# Refining a Helical Minibinder Against HisH

HisH from *Thermotoga maritima* is the glutaminase subunit of imidazole glycerol phosphate synthase. The site considered here consists of strands bearing aromatic side chains, bordered by loops and helices rich in lysine and arginine.

Target sequence: MRIGIISVGPGNIMNLYRGVKRASENFEDVSIELVESPRNDLYDLLFIPGVGHFGEGMRRLRENDLIDFVRKHVEDERYVVGVCLGMQLLFEESEEAPGVKGLSLIEGNVVKLRSRRLPHMGWNEVIFKDTFPNGYYYFVHTYRAVCEEEHVLGTTEYDGEIFPSAVRKGRILGFQFHPEKSSKIGRKLLEKVIECSLSRR

The binder has 70 residues and meets this site with two helices joined by an acidic loop.

Starting binder sequence: MNQKIIDKFKQLVELHINKNKALEQNLEFYLEDDDDDSDEELFEEVIDITDDANELSQYILKQIEEEIKK

Predicted starting complex, target first:
Amino acid sequence: MRIGIISVGPGNIMNLYRGVKRASENFEDVSIELVESPRNDLYDLLFIPGVGHFGEGMRRLRENDLIDFVRKHVEDERYVVGVCLGMQLLFEESEEAPGVKGLSLIEGNVVKLRSRRLPHMGWNEVIFKDTFPNGYYYFVHTYRAVCEEEHVLGTTEYDGEIFPSAVRKGRILGFQFHPEKSSKIGRKLLEKVIECSLSRR
Amino acid sequence: MNQKIIDKFKQLVELHINKNKALEQNLEFYLEDDDDDSDEELFEEVIDITDDANELSQYILKQIEEEIKK
Repeated sequence: MRIGIISVGPGNIMNLYRGVKRASENFEDVSIELVESPRNDLYDLLFIPGVGHFGEGMRRLRENDLIDFVRKHVEDERYVVGVCLGMQLLFEESEEAPGVKGLSLIEGNVVKLRSRRLPHMGWNEVIFKDTFPNGYYYFVHTYRAVCEEEHVLGTTEYDGEIFPSAVRKGRILGFQFHPEKSSKIGRKLLEKVIECSLSRR
Repeated sequence: MNQKIIDKFKQLVELHINKNKALEQNLEFYLEDDDDDSDEELFEEVIDITDDANELSQYILKQIEEEIKK
């Protein structure tokens, strides 16, 4: 099993690398690579991490020829997982960067949270619709996804606003929180993502 | 008086309430799932949660100090 982690995005990408590596320890024949440019072969599971600005995230993907590489993973029915900024990049556009197109893998857009207490930072509860573990995960973000209910995998409430903190469309997953900074429950979530990617057929 | 300062204090309090929830949750997972857990892993995770909470607290405190300076 080959896991790729796109490493060109803004923010501390190495936290996710270490988190995925730790979560993979109970699985045999797992290799994890940092991805700075397209490869000849696709990964079974491709992570899109990042922290920071939507426009900068998309610029770095485009600059390194990774937009089409990501789309090829979706076309070939591979698992693609966006984390924090990477989840937001899955959508069509963001209020944070007017005029910048996202990956457009999931219908929807990204808008600013309504709260005056921004950023939303620290631990908060995620309630999943699926068998992913409910509980408290680590958040740090100012913008949030807007999408159709069919794509909502989990929700969080912040200052009276309920928003999708996890999304799914087929084999495309997105998490607004940082599983790699969420201790045991984050590791359990990453282990489940790896398990899902092993049953790709 | 200053709503921005009040909002930052509320953010600080909520941060620590939810940090405590994360600590409780982490301990509960450790007690329920013994397969690959160790005391060392538990302590490491408690330290990580505590360190992250301290970092976020310092960030909020800095913002409060900036508002007071006005």

All structures and binding effects described here are computed, not measured. Each variant is made from, and compared with, the best design so far, called the reference. Mutations always refer to the binder.

## The edge of the site and its aromatic centre

Y30H replaces a first-helix tyrosine that has no stable contact with the target. The mutation is predicted to be slightly advantageous and enters the reference. His30 only grazes target Lys184, so the benefit may be indirect: binder Lys21 gains a hydrogen bond to target Tyr136.

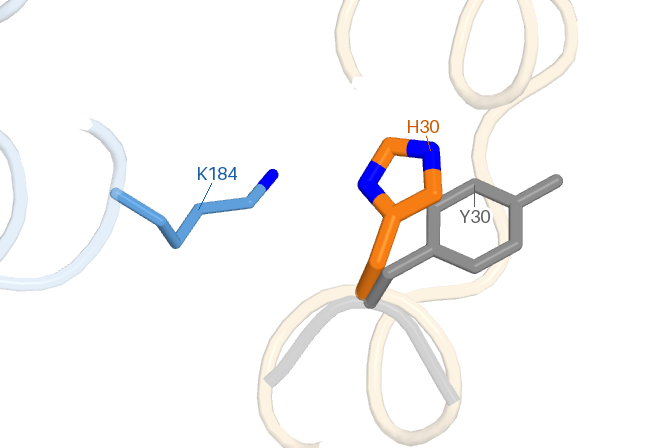
Y30H beside target Lys184, with the old side chain in gray, the new one in orange and the target in blue. The close-ups each come from a single predicted structure, whose polar contacts are dashed; the text goes by what most predictions agree on, which may be fewer bonds.

E45D/D52L alters the second helix, where Glu45 rests against target Ser183, and Asp52 contacts target Trp123 and Tyr138 while forming a salt bridge with Lys181. The pair is predicted to be highly damaging and is discarded. The binder cannot be placed reliably, so no contacts explain the loss, and neither mutation can be blamed alone.

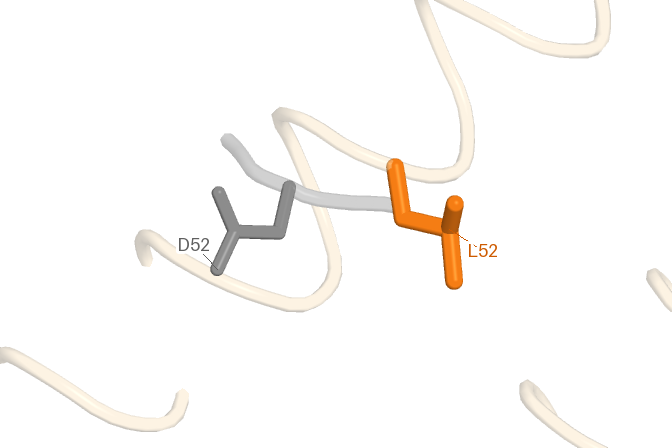
D52L, with the reference binder superimposed on the variant's pose.

Q25M/D52L/L56Y combines the same Asp52 replacement with mutations on both helices. Gln25 touches target Gly135, Tyr136 and Ile185 and hydrogen-bonds to the Tyr136 backbone, while Leu56 lies against target Met121 and Tyr138. This variant is predicted to bind far more weakly, and the reference stands. Tyr56 gains a hydrogen bond to target Tyr138, but the backbone bond and the Lys181 salt bridge disappear. Those losses or the added bulk could contribute.

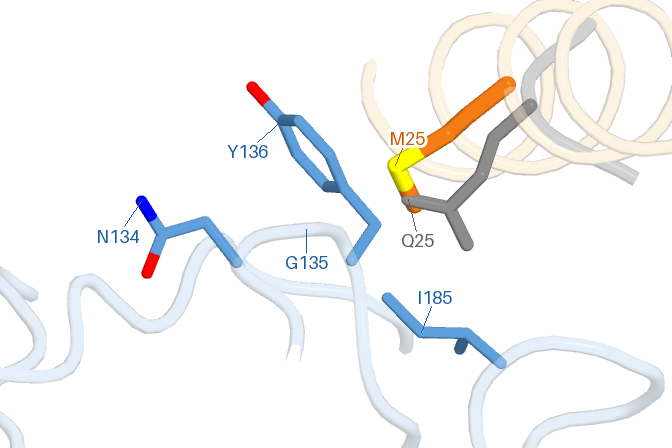
Q25M among target Asn134, Gly135, Tyr136 and Ile185.

N18V/I49L approaches target Trp123 from both helices. Asn18 hydrogen-bonds to its backbone and contacts both it and target Tyr136, while Ile49 leans on the tryptophan. The combination is predicted to be severely damaging and is dropped. No dependable binding geometry emerges. Valine cannot make a side-chain hydrogen bond, a plausible cause, although leucine's different branching may also matter.

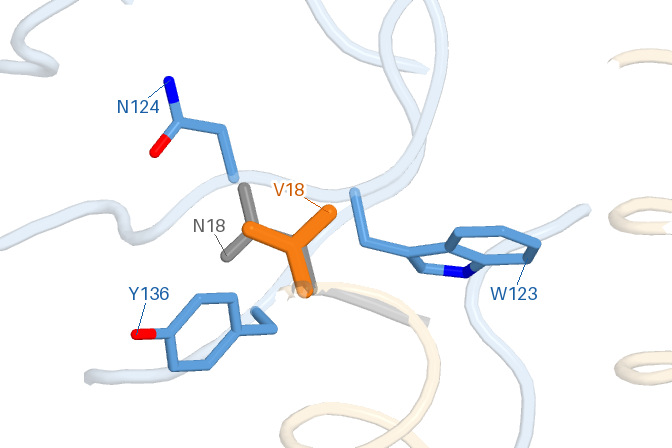
N18V near target Trp123, Asn124 and Tyr136.

I49T changes only the isoleucine against target Trp123. Much weaker binding is predicted, again with uncertain placement, and Ile49 stays. Threonine is smaller and more polar, which suggests that the indole ring needs a substantial nonpolar partner here.

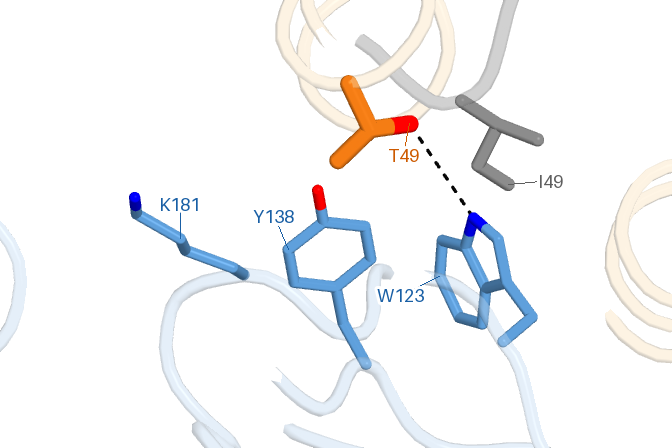
I49T with target Trp123, Tyr138 and Lys181, the reference binder superimposed on the variant's pose.

## The basic flanks and neighbouring surface

E45D, now alone, shortens the acidic side chain beside target Ser183. It is predicted to be advantageous and is carried forward. Asp45 keeps that contact and adds a salt bridge to target Arg187, perhaps because the shorter chain positions its charge better. This mutation alone therefore does not account for the E45D/D52L result.

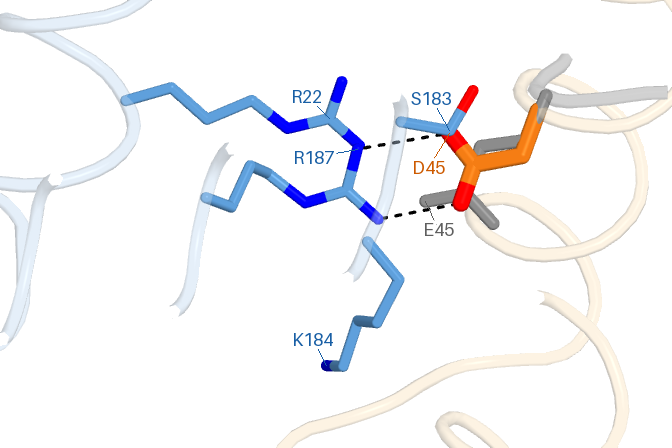
E45D among target Arg22, Ser183, Lys184 and Arg187.

F29L removes a first-helix ring lying against target Lys184, Ile185 and Lys188. The mutation is predicted to be tolerated, with no clear gain, and is not retained. Leucine reaches the same residues, suggesting that this patch does not require an aromatic partner.

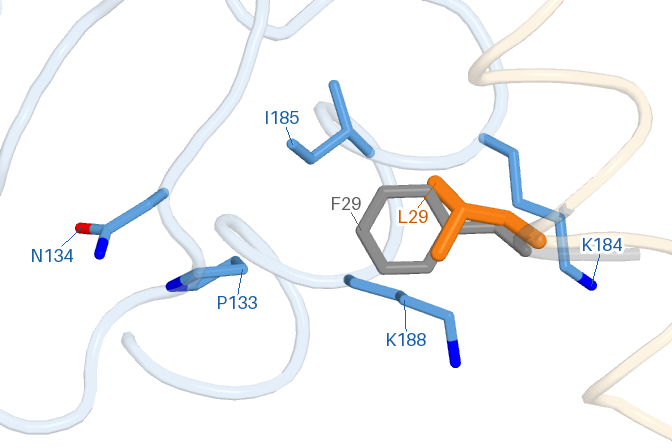
F29L facing target Lys184, Ile185 and Lys188.

E14M replaces a first-helix glutamate that forms a salt bridge with target Arg117. Predicted binding is essentially unchanged, and the reference keeps Glu14. Met14 finds no lasting contact, but binder Asp7 now pairs with Arg117 and may compensate.

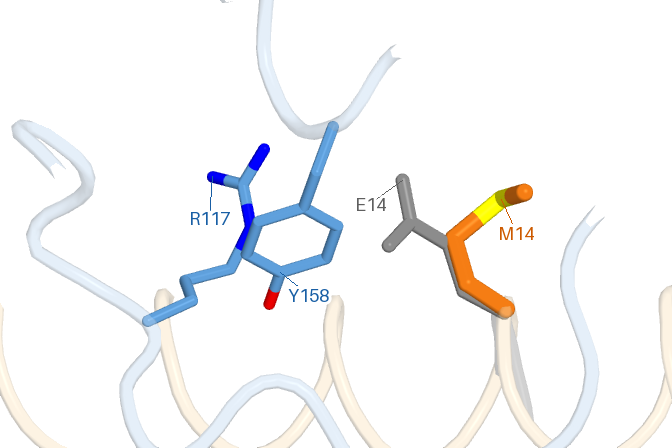
E14M near target Arg117 and Tyr158.

E41D/L56H alters separate parts of the second helix. Glu41 forms salt bridges with target Arg22, Lys184 and Arg187, and Leu56 covers target Met121 and Tyr138. The variant is predicted to bind more weakly and is set aside. His56 keeps the packing and adds a hydrogen bond to Tyr138, but Asp41 disengages, and binder Leu15 and Lys19 lose contact with target Trp123. A shift in how the helices sit may be responsible.

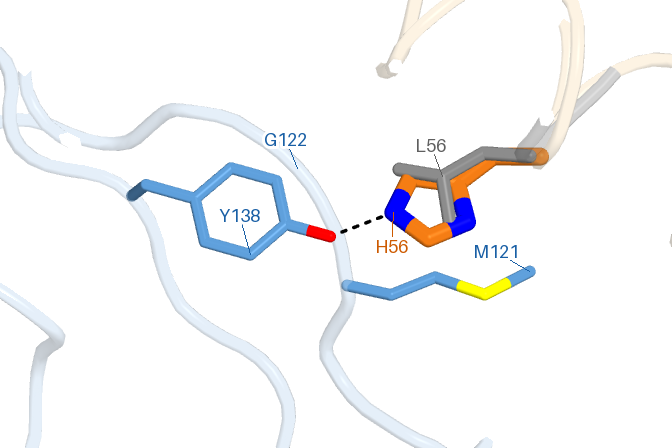
L56H beside target Met121, Gly122 and Tyr138.

D37W puts a large aromatic residue in the binder's loop, replacing an aspartate paired with target Lys184. It is predicted to be damaging, so Asp37 remains. Tryptophan touches the lysine but cannot balance its charge, and binder Asn26 loses its hydrogen bond to that lysine's backbone. The new packing, even with a new backbone bond from binder Phe29, apparently fails to compensate.

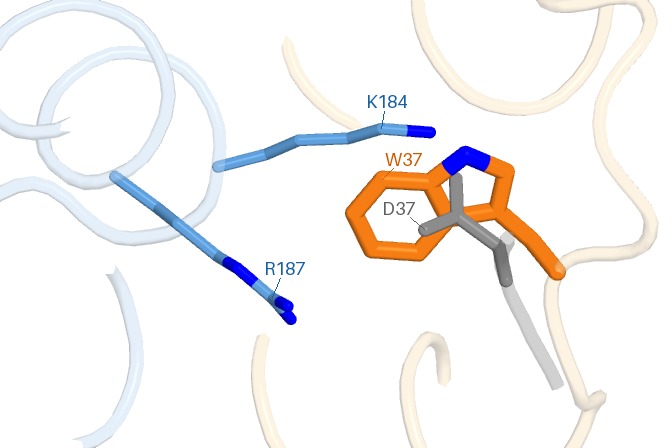
D37W near target Lys184 and Arg187.

E41D by itself shortens the glutamate that reaches target Arg22, Lys184 and Arg187. It is predicted to be tolerated, leaving the reference as it is. Asp41 retains only the bridge to Arg22, so the others seem dispensable. The earlier E41D/L56H penalty thus probably involves histidine, alone or in combination.

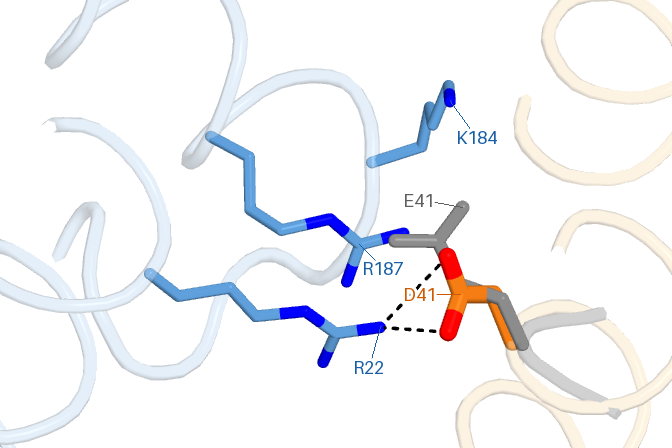
E41D with target Arg22, Lys184 and Arg187.

K10I/F29D/H30Y spans the first helix. Lys10 brushes target Arg117, Phe29 contacts target Lys184, Ile185 and Lys188, and His30 rests on Lys184. The predicted effect is neutral, and the variant is not adopted. Ile10 settles against Arg117, Asp29 trades the Ile185 contact for a salt bridge to Lys188, and Tyr30 hydrogen-bonds to target Arg187. Salt bridges lost by binder Asp33 and Glu41 may offset these gains.

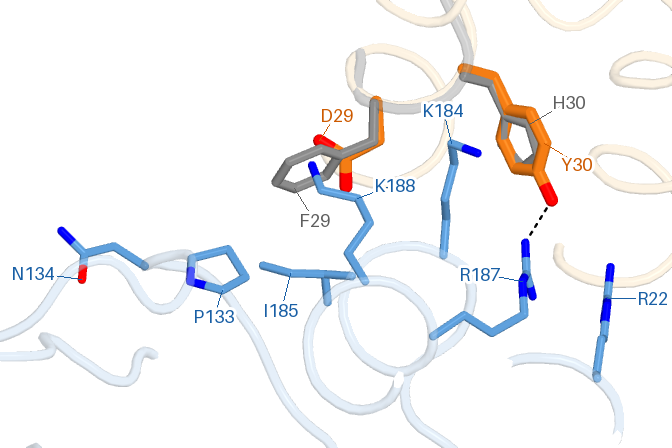
F29D and H30Y near target Lys184, Ile185, Arg187 and Lys188.

## The aromatic centre and the Met121 loop

K8R/I49M/L56N involves both helices. Lys8 scarcely reaches target Leu118, Ile49 contacts target Trp123 and Ser183, and Leu56 meets target Met121 and Tyr138. The variant is predicted to bind slightly more tightly and becomes the reference. Arg8 hydrogen-bonds to the Leu118 backbone, Met49 preserves nonpolar contact with Trp123, and Asn56 hydrogen-bonds to Tyr138 while still touching Met121. The new bonds may outweigh the loss of binder Asp45's salt bridge, but no single mutation can be credited.

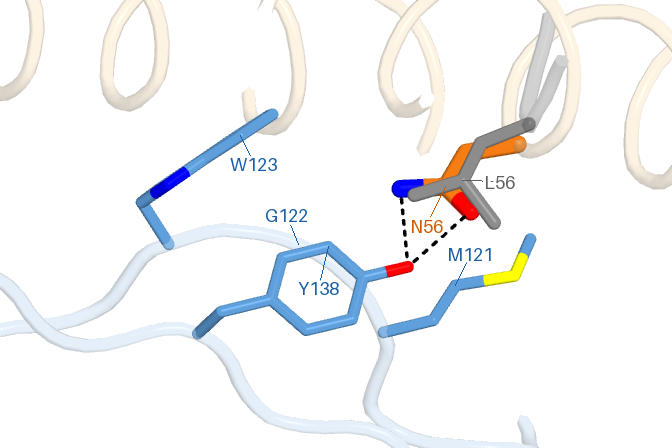
L56N among target Met121, Gly122, Trp123 and Tyr138.

F29L/D52L revisits Phe29, against target Lys184, Ile185 and Lys188, and Asp52, which touches target Trp123 and Tyr138 and pairs with Lys181. A slight advantage is predicted, and both mutations are kept. The leucines preserve the packing, although the Lys181 bridge goes. Binder Asp45 regains its bridge to target Arg187, while Met49 and Asn56 add packing against target Ser183 and Tyr138, respectively.

Leucine is a reasonable partner for aromatic rings, yet E45D/D52L, now present again, is predicted to be highly damaging in the earlier reference. The effect of Leu52 probably depends on its surroundings, perhaps the new neighbours at binder positions 49 and 56.

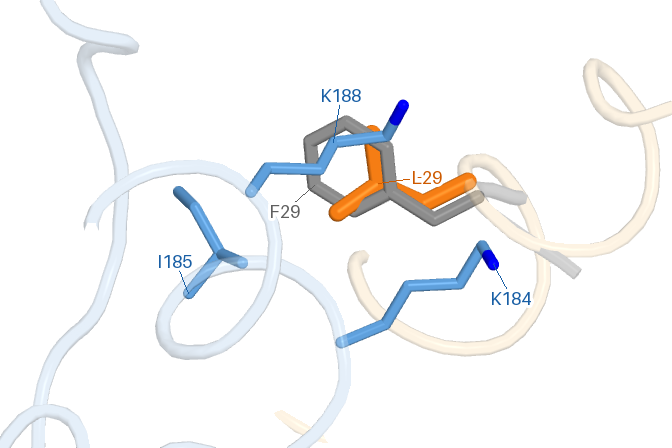
F29L against target Lys184, Ile185 and Lys188.

K19F/N54D/Y59W changes Lys19, on the first helix beside target Trp123, and two second-helix residues: Asn54, which has no persistent target contact, and Tyr59, which lies on target Pro119 and Met121. The set is predicted to be tolerated without benefit and is not kept. Phe19 and Trp59 touch the same partners as their predecessors and Asp54 remains unengaged, so the larger rings seem to add little.

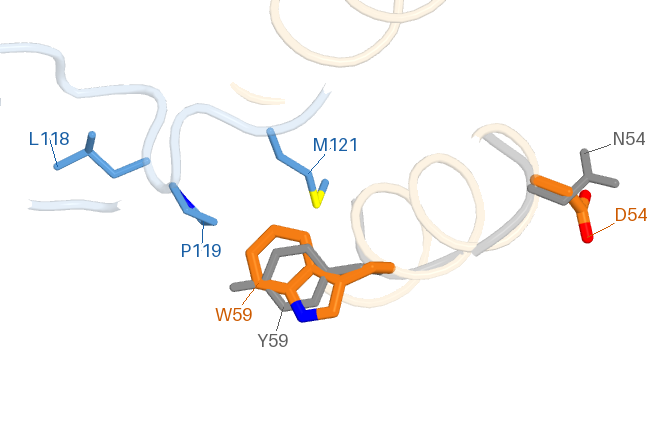
Y59W and N54D, shown with target Leu118, Pro119 and Met121.

## The whole interface

The best design carries K8R/F29L/Y30H/E45D/I49M/D52L/L56N. It is predicted to bind much more tightly than the starting binder, and its interface is modelled with confidence.

Final binder sequence: MNQKIIDRFKQLVELHINKNKALEQNLELHLEDDDDDSDEELFEDVIDMTDLANENSQYILKQIEEEIKK

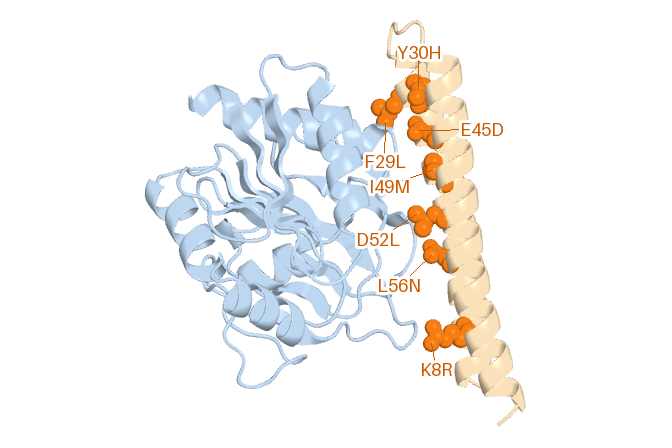
The final complex, with the target in pale blue, the binder in pale orange and the mutated side chains as orange spheres.

The predictions favor nonpolar cover for target Trp123, supplied by binder Leu15, Ala22, Met49, Leu52 and Ala53. Position 49 suits a sizeable hydrophobic residue such as isoleucine or methionine, whereas leucine at 52 depends on context. Around this centre, binder Arg8, Gln11, Asn18, Gln25 and Asn26 hydrogen-bond to the target backbone, and the compact Asn56 bonds to target Tyr138. The basic flanks favor acidic partners, especially aspartate at binder positions 37 and 45, while positions 14, 29 and 41 allow more latitude.

The predictions argue against a small polar residue at 49 and a bulky aromatic at 37. Less certainly, because the evidence comes from combined mutations, they also discourage removing the amides at 18 and 25 or placing a ring at 56.